The target was the BetR N-terminal domain-containing transcription regulator from Bifidobacterium.

Target sequence: MNYLSLNKLAVSNIRALLGARRESIEALAGATKIPLSTLKRRLLNKSPFTLEEIEQIAKHFAVAASDLISPSIAIPALAEGKVA

Starting minibinder sequence: SSAARAKAYRRLGVRYNKEIVKFLKKERKALKAAKDADEEDLKSLEADLAYYEGQLRYFQKADEDEVEKNPAKHDKAFEALLERLEAQ

Folding the sequences together gives this model.
């Protein structure tokens, strides 16, 4: 097991959170102070998110950093749609 | 305690960044071998590689005192990553 596999989960979870909130990649970049071009590379799986980026994104979405790198915790919460 | 946790963070930081550097070096080799490699993609990859190599050096040697002085600096993200890597 390695971080590259966990990073693919993070990309999937972040895309799901953006969709659920109807938030653009540009807005996420601005809120987290991650350069837009860097964020785009992350979301295309061309390079993994840094740990600092994971923390900033988790803060922005008000989730735990562990949720972003977990298959069960972050996805079920979004997929349930209980808040919407 | 604090010293043991700082050591665990350093070990995790080395392991984590080394894995990413290895991945990015493999990607760079593949891009350079492609005759139609995207120059912007290669340039961005080199920037990422420089960043993660710098992080690797930080955890390997220059900042043992800094890691000990600022154990909470990476606490939440490192703890989450450590937990996931140790669990699977």
């Amino acid at each position: 097991m390695n971080y590259l596999s966990l990073n693919k989960l993070a990309v999937s979870n972040i895309r799901a959170l953006l969709g659920a909130r109807r938030e653009s990649i540009e807005a996420l970049a601005g809120a987290t102070k991650i350069p837009l071009s860097t964020l785009k590379r992350r979301l295309l799986n061309k390079s993994p998110f840094t740990l600092e980026e994971i923390e900033q994104i988790a803060k922005h979405f008000a989730v735990a950093a562990s949720d972003l790198i977990s298959p069960s915790i972050a996805i079920p919460a979004l997929a349930e749609g209980k808040v919407a | 305690s604090s010293a043991a946790r700082a050591k665990a963070y350093r070990r995790l930081g080395v392991r984590y960044n080394k894995e990413i550097v290895k991945f990015l070096k493999k990607e760079r080799k593949a891009l350079k071998a492609a005759k139609d490699a995207d120059e912007e993609d290669l340039k961005s990859l080199e920037a990422d590689l420089a960043y993660y190599e710098g992080q690797l050096r930080y955890f390997q040697k220059a900042d043992e005192d800094e890691v000990e002085k600022n154990p909470a600096k990476h606490d939440k993200a490192f703890e989450a990553l450590l937990e996931r890597l140790e669990a699977q």

Every structure and outcome described here came from a model's prediction of the interface, not from a laboratory measurement.

The first mutant had valine in place of Leu81, in binder helix 4, and predicted binding was improved. Leucine had rested against target Tyr3 and Leu51, whereas valine met only Tyr3, and binder Phe23 gained contact with target Pro48. The shorter side chain may have let the binder settle differently. This mutant became the incumbent, the design to beat.

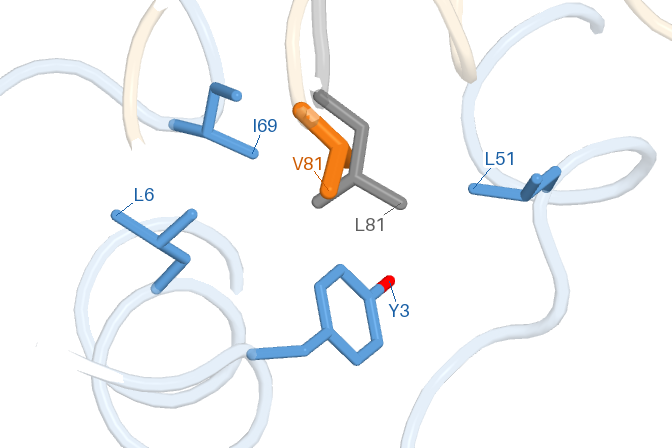
Valine in place of binder Leu81 near target Tyr3 and Leu51, with the old side chain gray, the new one orange and target residues blue. Throughout, dashed lines are the polar contacts of just the one model drawn; the text counts only contacts that most of the models share.

Glutamine in place of Glu19 (helix 1), with leucine in place of Ala77 (helix 4), was expected to reduce affinity greatly. Leucine extended the nonpolar contacts to target Ala65 and Ile69, but the backbone hydrogen bond to target Glu55 disappeared. Position 19 lost its hydrogen bond to target Asn2, and binder Asp41 its salt bridge to target Lys46. Neither edit was kept.

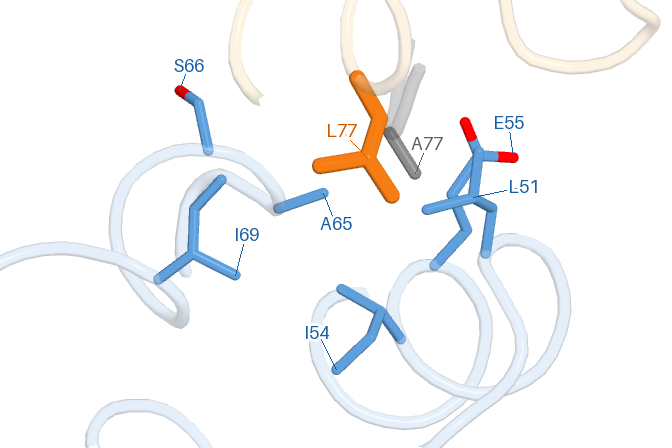
Leucine in place of Ala77, beside target Leu51, Ile54, Ala65 and Ile69.

Asparagine in place of Leu24 (helix 1) was computed to be unfavorable and was discarded. Leucine had lain against target Ser47, which asparagine only grazed, and binder Asp48 lost its hydrogen bond to that serine. The leucine probably helped seat this target loop.

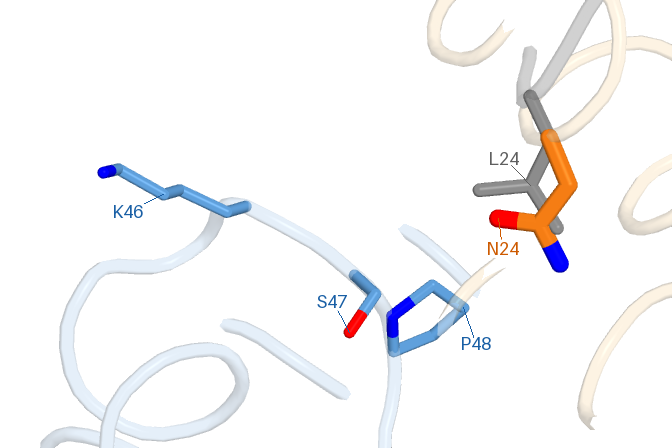
Asparagine in place of Leu24, near target Lys46, Ser47 and Pro48.

With glutamate in place of Ser44 and tryptophan in place of Tyr52 (both helix 2), plus leucine in place of Ala77, predicted binding was improved. The longer Glu44 reached a hydrogen bond with target Ser37 while still lying against Arg41. Trp52 gave up tyrosine's hydrogen bonds to the target backbone but stayed against Pro48 and Thr50. Leu77 covered target Leu51, Ile54, Glu55 and Ala65, so its earlier setback apparently depended on context. No edit could be credited alone, and all three entered the incumbent.

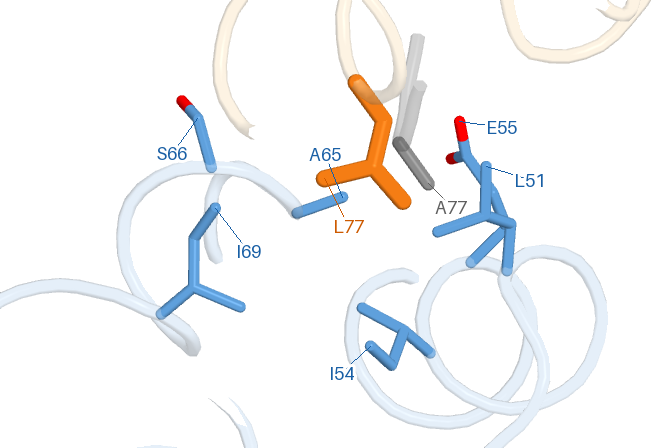
Leucine in place of Ala77, among target Leu51, Ile54, Glu55 and Ala65.

Valine in place of Ile20 (helix 1) and phenylalanine in place of Asn70 (helix 3) were together expected to enhance affinity, and both were carried forward. Valine retained contact with target Tyr3 and Pro48, and phenylalanine merely brushed target Leu51. The gain may have been indirect: binder Trp52 reached target Tyr3, His74 hydrogen-bonded to target Glu55, and Ala87 formed a backbone hydrogen bond with target Met1.

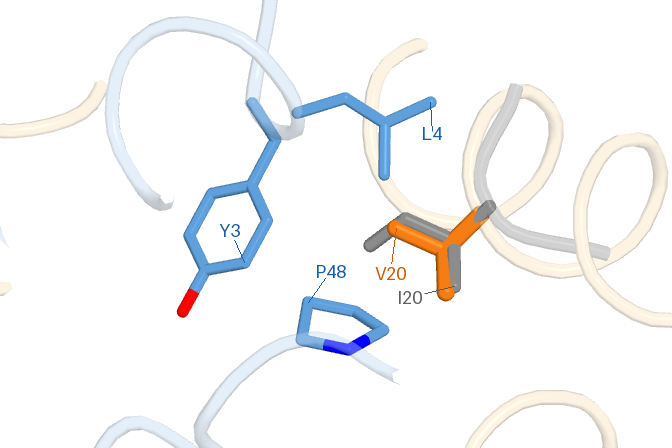
Valine in place of Ile20, near target Tyr3, Leu4 and Pro48.

Predicted binding was sharply reduced by methionine in place of Phe23 (helix 1), methionine in place of Leu77 and tryptophan in place of Ala80 (helix 4). Met23 gained neighbors, but Met77 lost target Ile54, Glu55 and Ala65. Trp80 met target Met1 and Leu6, whereas alanine had skimmed Ser66 and Ile69. Binder Asp41 also lost its salt bridges, suggesting that the added bulk displaced the binder. The incumbent stood.

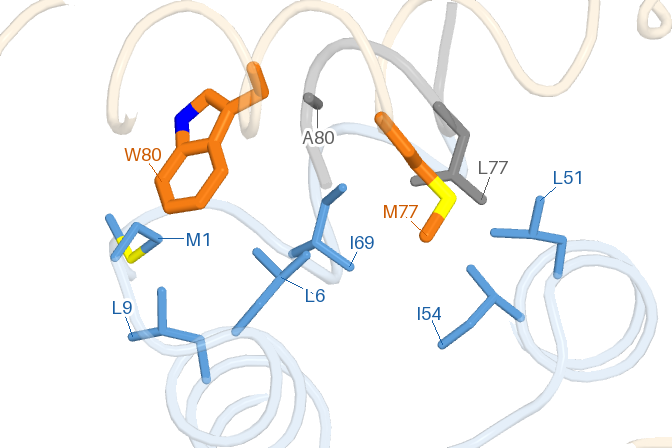
Methionine in place of Leu77 and tryptophan in place of Ala80 near target Met1, Leu6 and Leu51, with the old binder laid onto the new pose.

Leucine in place of Phe23, lysine in place of Glu44 and glutamate in place of Asp48 (helix 2) were computed to be strongly unfavorable and were dropped. The model could not place this binder reliably, leaving its contacts unknown. Asp48 had paired with target Arg41 and Arg42, and a nearby lysine could plausibly have been repelled by those arginines.

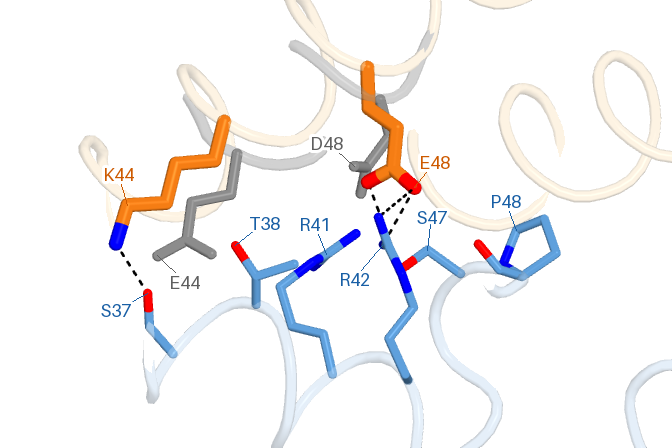
Glutamate in place of Asp48 and lysine in place of Glu44, near target Ser37, Arg41 and Arg42.

The next mutant had alanine in place of Leu45 (helix 2), glutamine in place of Leu77 and aspartate in place of Ala87 (terminal loop). Predicted binding was reduced, and it was set aside. Position 45 remained marginal, and Asp87 lost the backbone bond to target Met1. Gln77 hydrogen-bonded to target Glu55 but left Ile54 and Ala65, perhaps a poor exchange on a largely nonpolar patch.

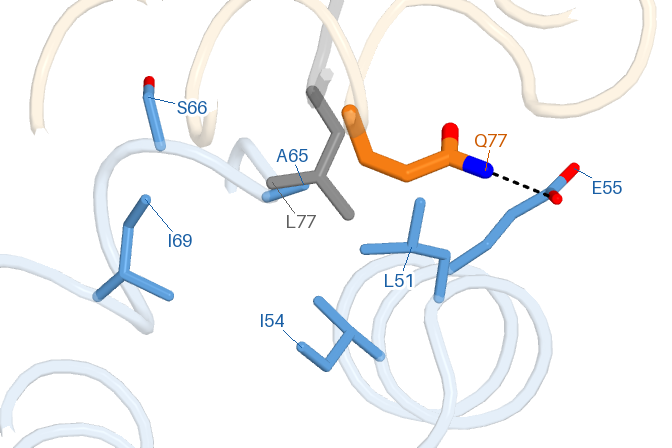
Glutamine in place of Leu77, near target Leu51, Ile54, Glu55 and Ala65.

Glutamine in place of Glu19, on its own, left predicted binding essentially unchanged and was not adopted. Glutamate had only skimmed the target. Glutamine touched target Asn2 and hydrogen-bonded to the Tyr3 backbone, a gain possibly offset by the loss of the bond between binder Ala87 and target Met1.

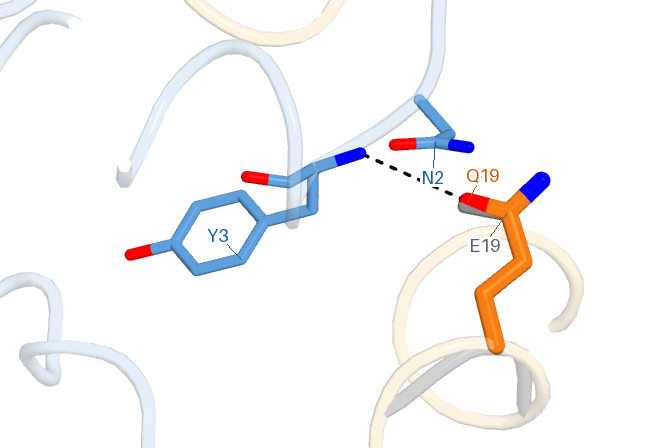
Glutamine in place of Glu19, beside target Asn2 and Tyr3.

Arginine in place of Tyr16 (helix 1), alanine in place of Phe23 and leucine in place of Phe70 were expected to reduce affinity markedly. Arg16 still touched target Tyr3 and added Leu51, but Ala23 scarcely reached target Leu4, and Leu70 had no lasting contact. Removing aromatic rings probably weakened the nonpolar packing. The incumbent was retained.

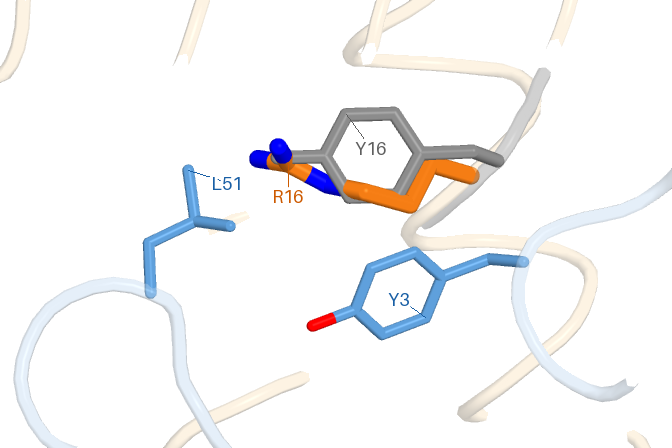
Arginine in place of Tyr16, beside target Tyr3 and Leu51.

With glutamine in place of Glu19 and glutamate in place of Asp41 (helix 2), predicted binding was about the same, and the incumbent stayed. Gln19 repeated its earlier contacts, and Glu41 preserved the salt bridges to target Arg41 and Lys46. Charge appeared to matter more than length at binder position 41.

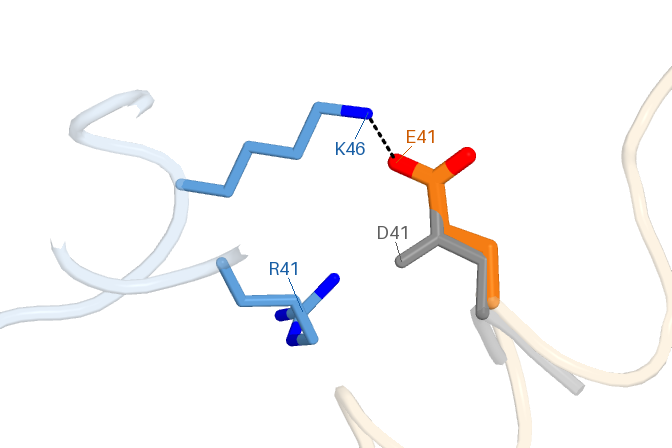
Glutamate in place of Asp41, beside target Arg41 and Lys46.

Tyrosine in place of Glu19, glutamine in place of Phe23 and leucine in place of Phe70 were computed to be highly unfavorable and were rejected. No dependable arrangement of the complex emerged, so contacts could not explain the result. Polar glutamine may have been a poor substitute for the ring against target Leu4.

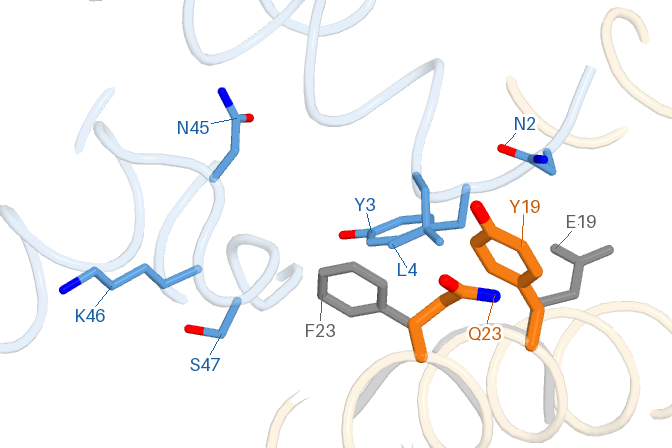
Tyrosine in place of Glu19 and glutamine in place of Phe23 near target Asn2, Tyr3 and Leu4, with the mutant laid onto the earlier design's pose.

Arginine in place of Tyr16, now with methionine in place of Leu45, greatly reduced predicted binding and was not retained. Arg16 touched target Tyr3, and Met45 remained peripheral. Binder His74 lost its hydrogen bond to target Glu55, and Phe78 parted from target Leu51, hinting that the ring at position 16 had supported neighboring contacts.

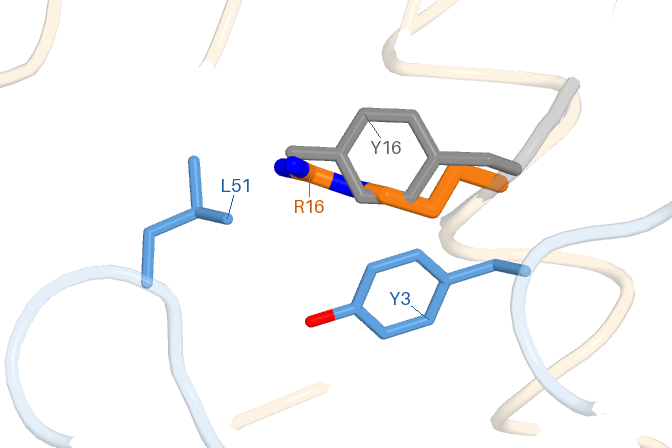
Arginine in place of Tyr16, near target Tyr3 and Leu51.

Aspartate in place of Tyr16 and valine in place of Arg84 (helix 4) were expected to reduce affinity substantially, and neither was kept. Valine still met target Leu6 and Ile69 but could not supply arginine's hydrogen bond to the Ile69 backbone. Asp16 touched target Tyr3, yet binder Val20 and Val81 both lost that residue, suggesting a loosened nonpolar cluster.

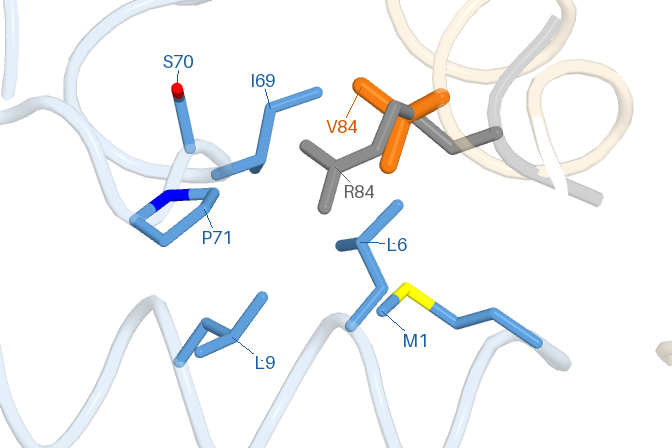
Valine in place of Arg84, near target Leu6, Ile69 and Ser70.

Predicted binding fell steeply with glutamine in place of Asp48 and tryptophan in place of Leu85 (helix 4), so the incumbent remained. Trp85 simply kept leucine's contact with target Asn2. Neutral Gln48 forfeited the salt bridges to target Arg41 and Arg42 and the hydrogen bond to Ser47. This was the likelier cause, although binder Glu44 took up a salt bridge with target Arg42.

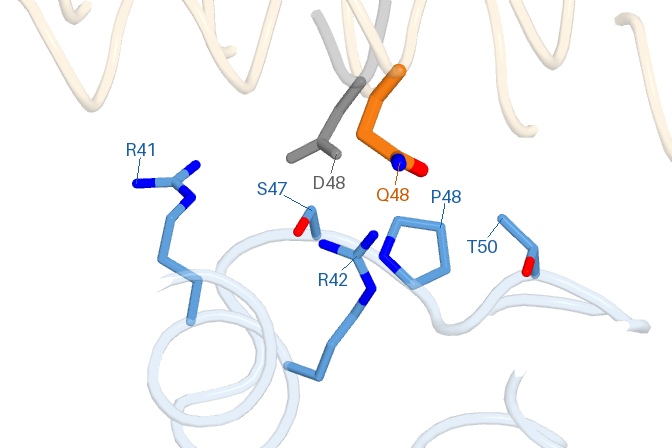
Glutamine in place of Asp48, near target Arg41, Arg42 and Ser47.

Tyrosine in place of Glu44, lysine in place of His74 (helix 3) and methionine in place of Ala80 were computed to be unfavorable and were discarded. Tyr44 lost the hydrogen bond to target Ser37, and Lys74 made none of histidine's contacts with target Leu51, Glu52 and Glu55. Met80 packed against target Ala65 and Ser66, apparently without compensating.

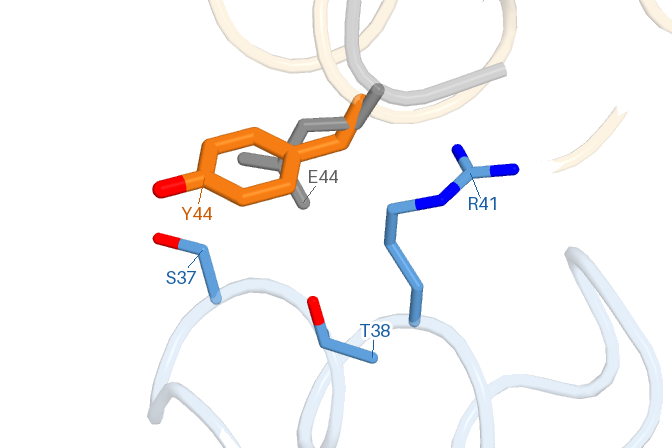
Tyrosine in place of Glu44, near target Ser37, Thr38 and Arg41.

The best design carried Val20, Glu44, Trp52, Phe70, Leu77 and Val81. Its predicted binding was greatly improved over the start, and its interface was modelled with confidence.

Final minibinder sequence: SSAARAKAYRRLGVRYNKEVVKFLKKERKALKAAKDADEEDLKELEADLAYWEGQLRYFQKADEDEVEKFPAKHDKLFEAVLERLEAQ

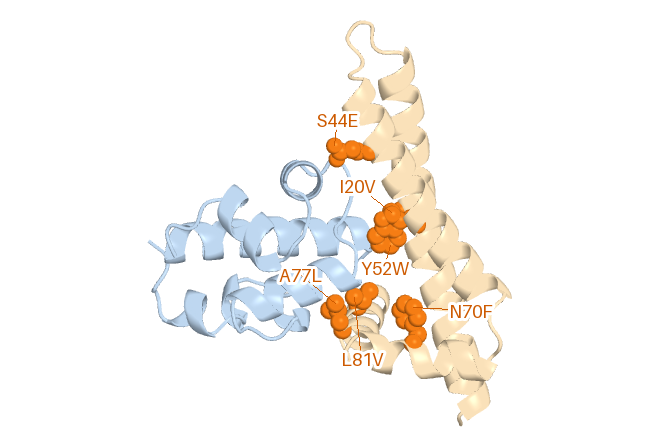
The whole final complex, with the target pale blue, the binder pale orange and side chains that differ from the start as orange spheres.

Overall, the predictions favored nonpolar cover for target Tyr3, Leu4 and Pro48, supplied by aromatic Tyr16, Phe23 and Trp52 alongside compact Val20 and Val81. Binder Leu24 suited target Ser47, and Leu77 suited the patch around target Leu51, Ile54 and Ala65. Target Arg41, Arg42 and Lys46 were best met by acidic residues at binder positions 41 (aspartate or glutamate), 44 (glutamate) and 48 (aspartate). Binder His74 and Arg84 added hydrogen bonds to target Glu55 and the Ile69 backbone. The predictions disfavored asparagine at binder position 24, as well as mutants that replaced the rings at 16 or 23, removed the negative charge at 44 or 48, or enlarged Ala80. Apart from the asparagine, these changes always came with other edits, so their individual costs remained inferences.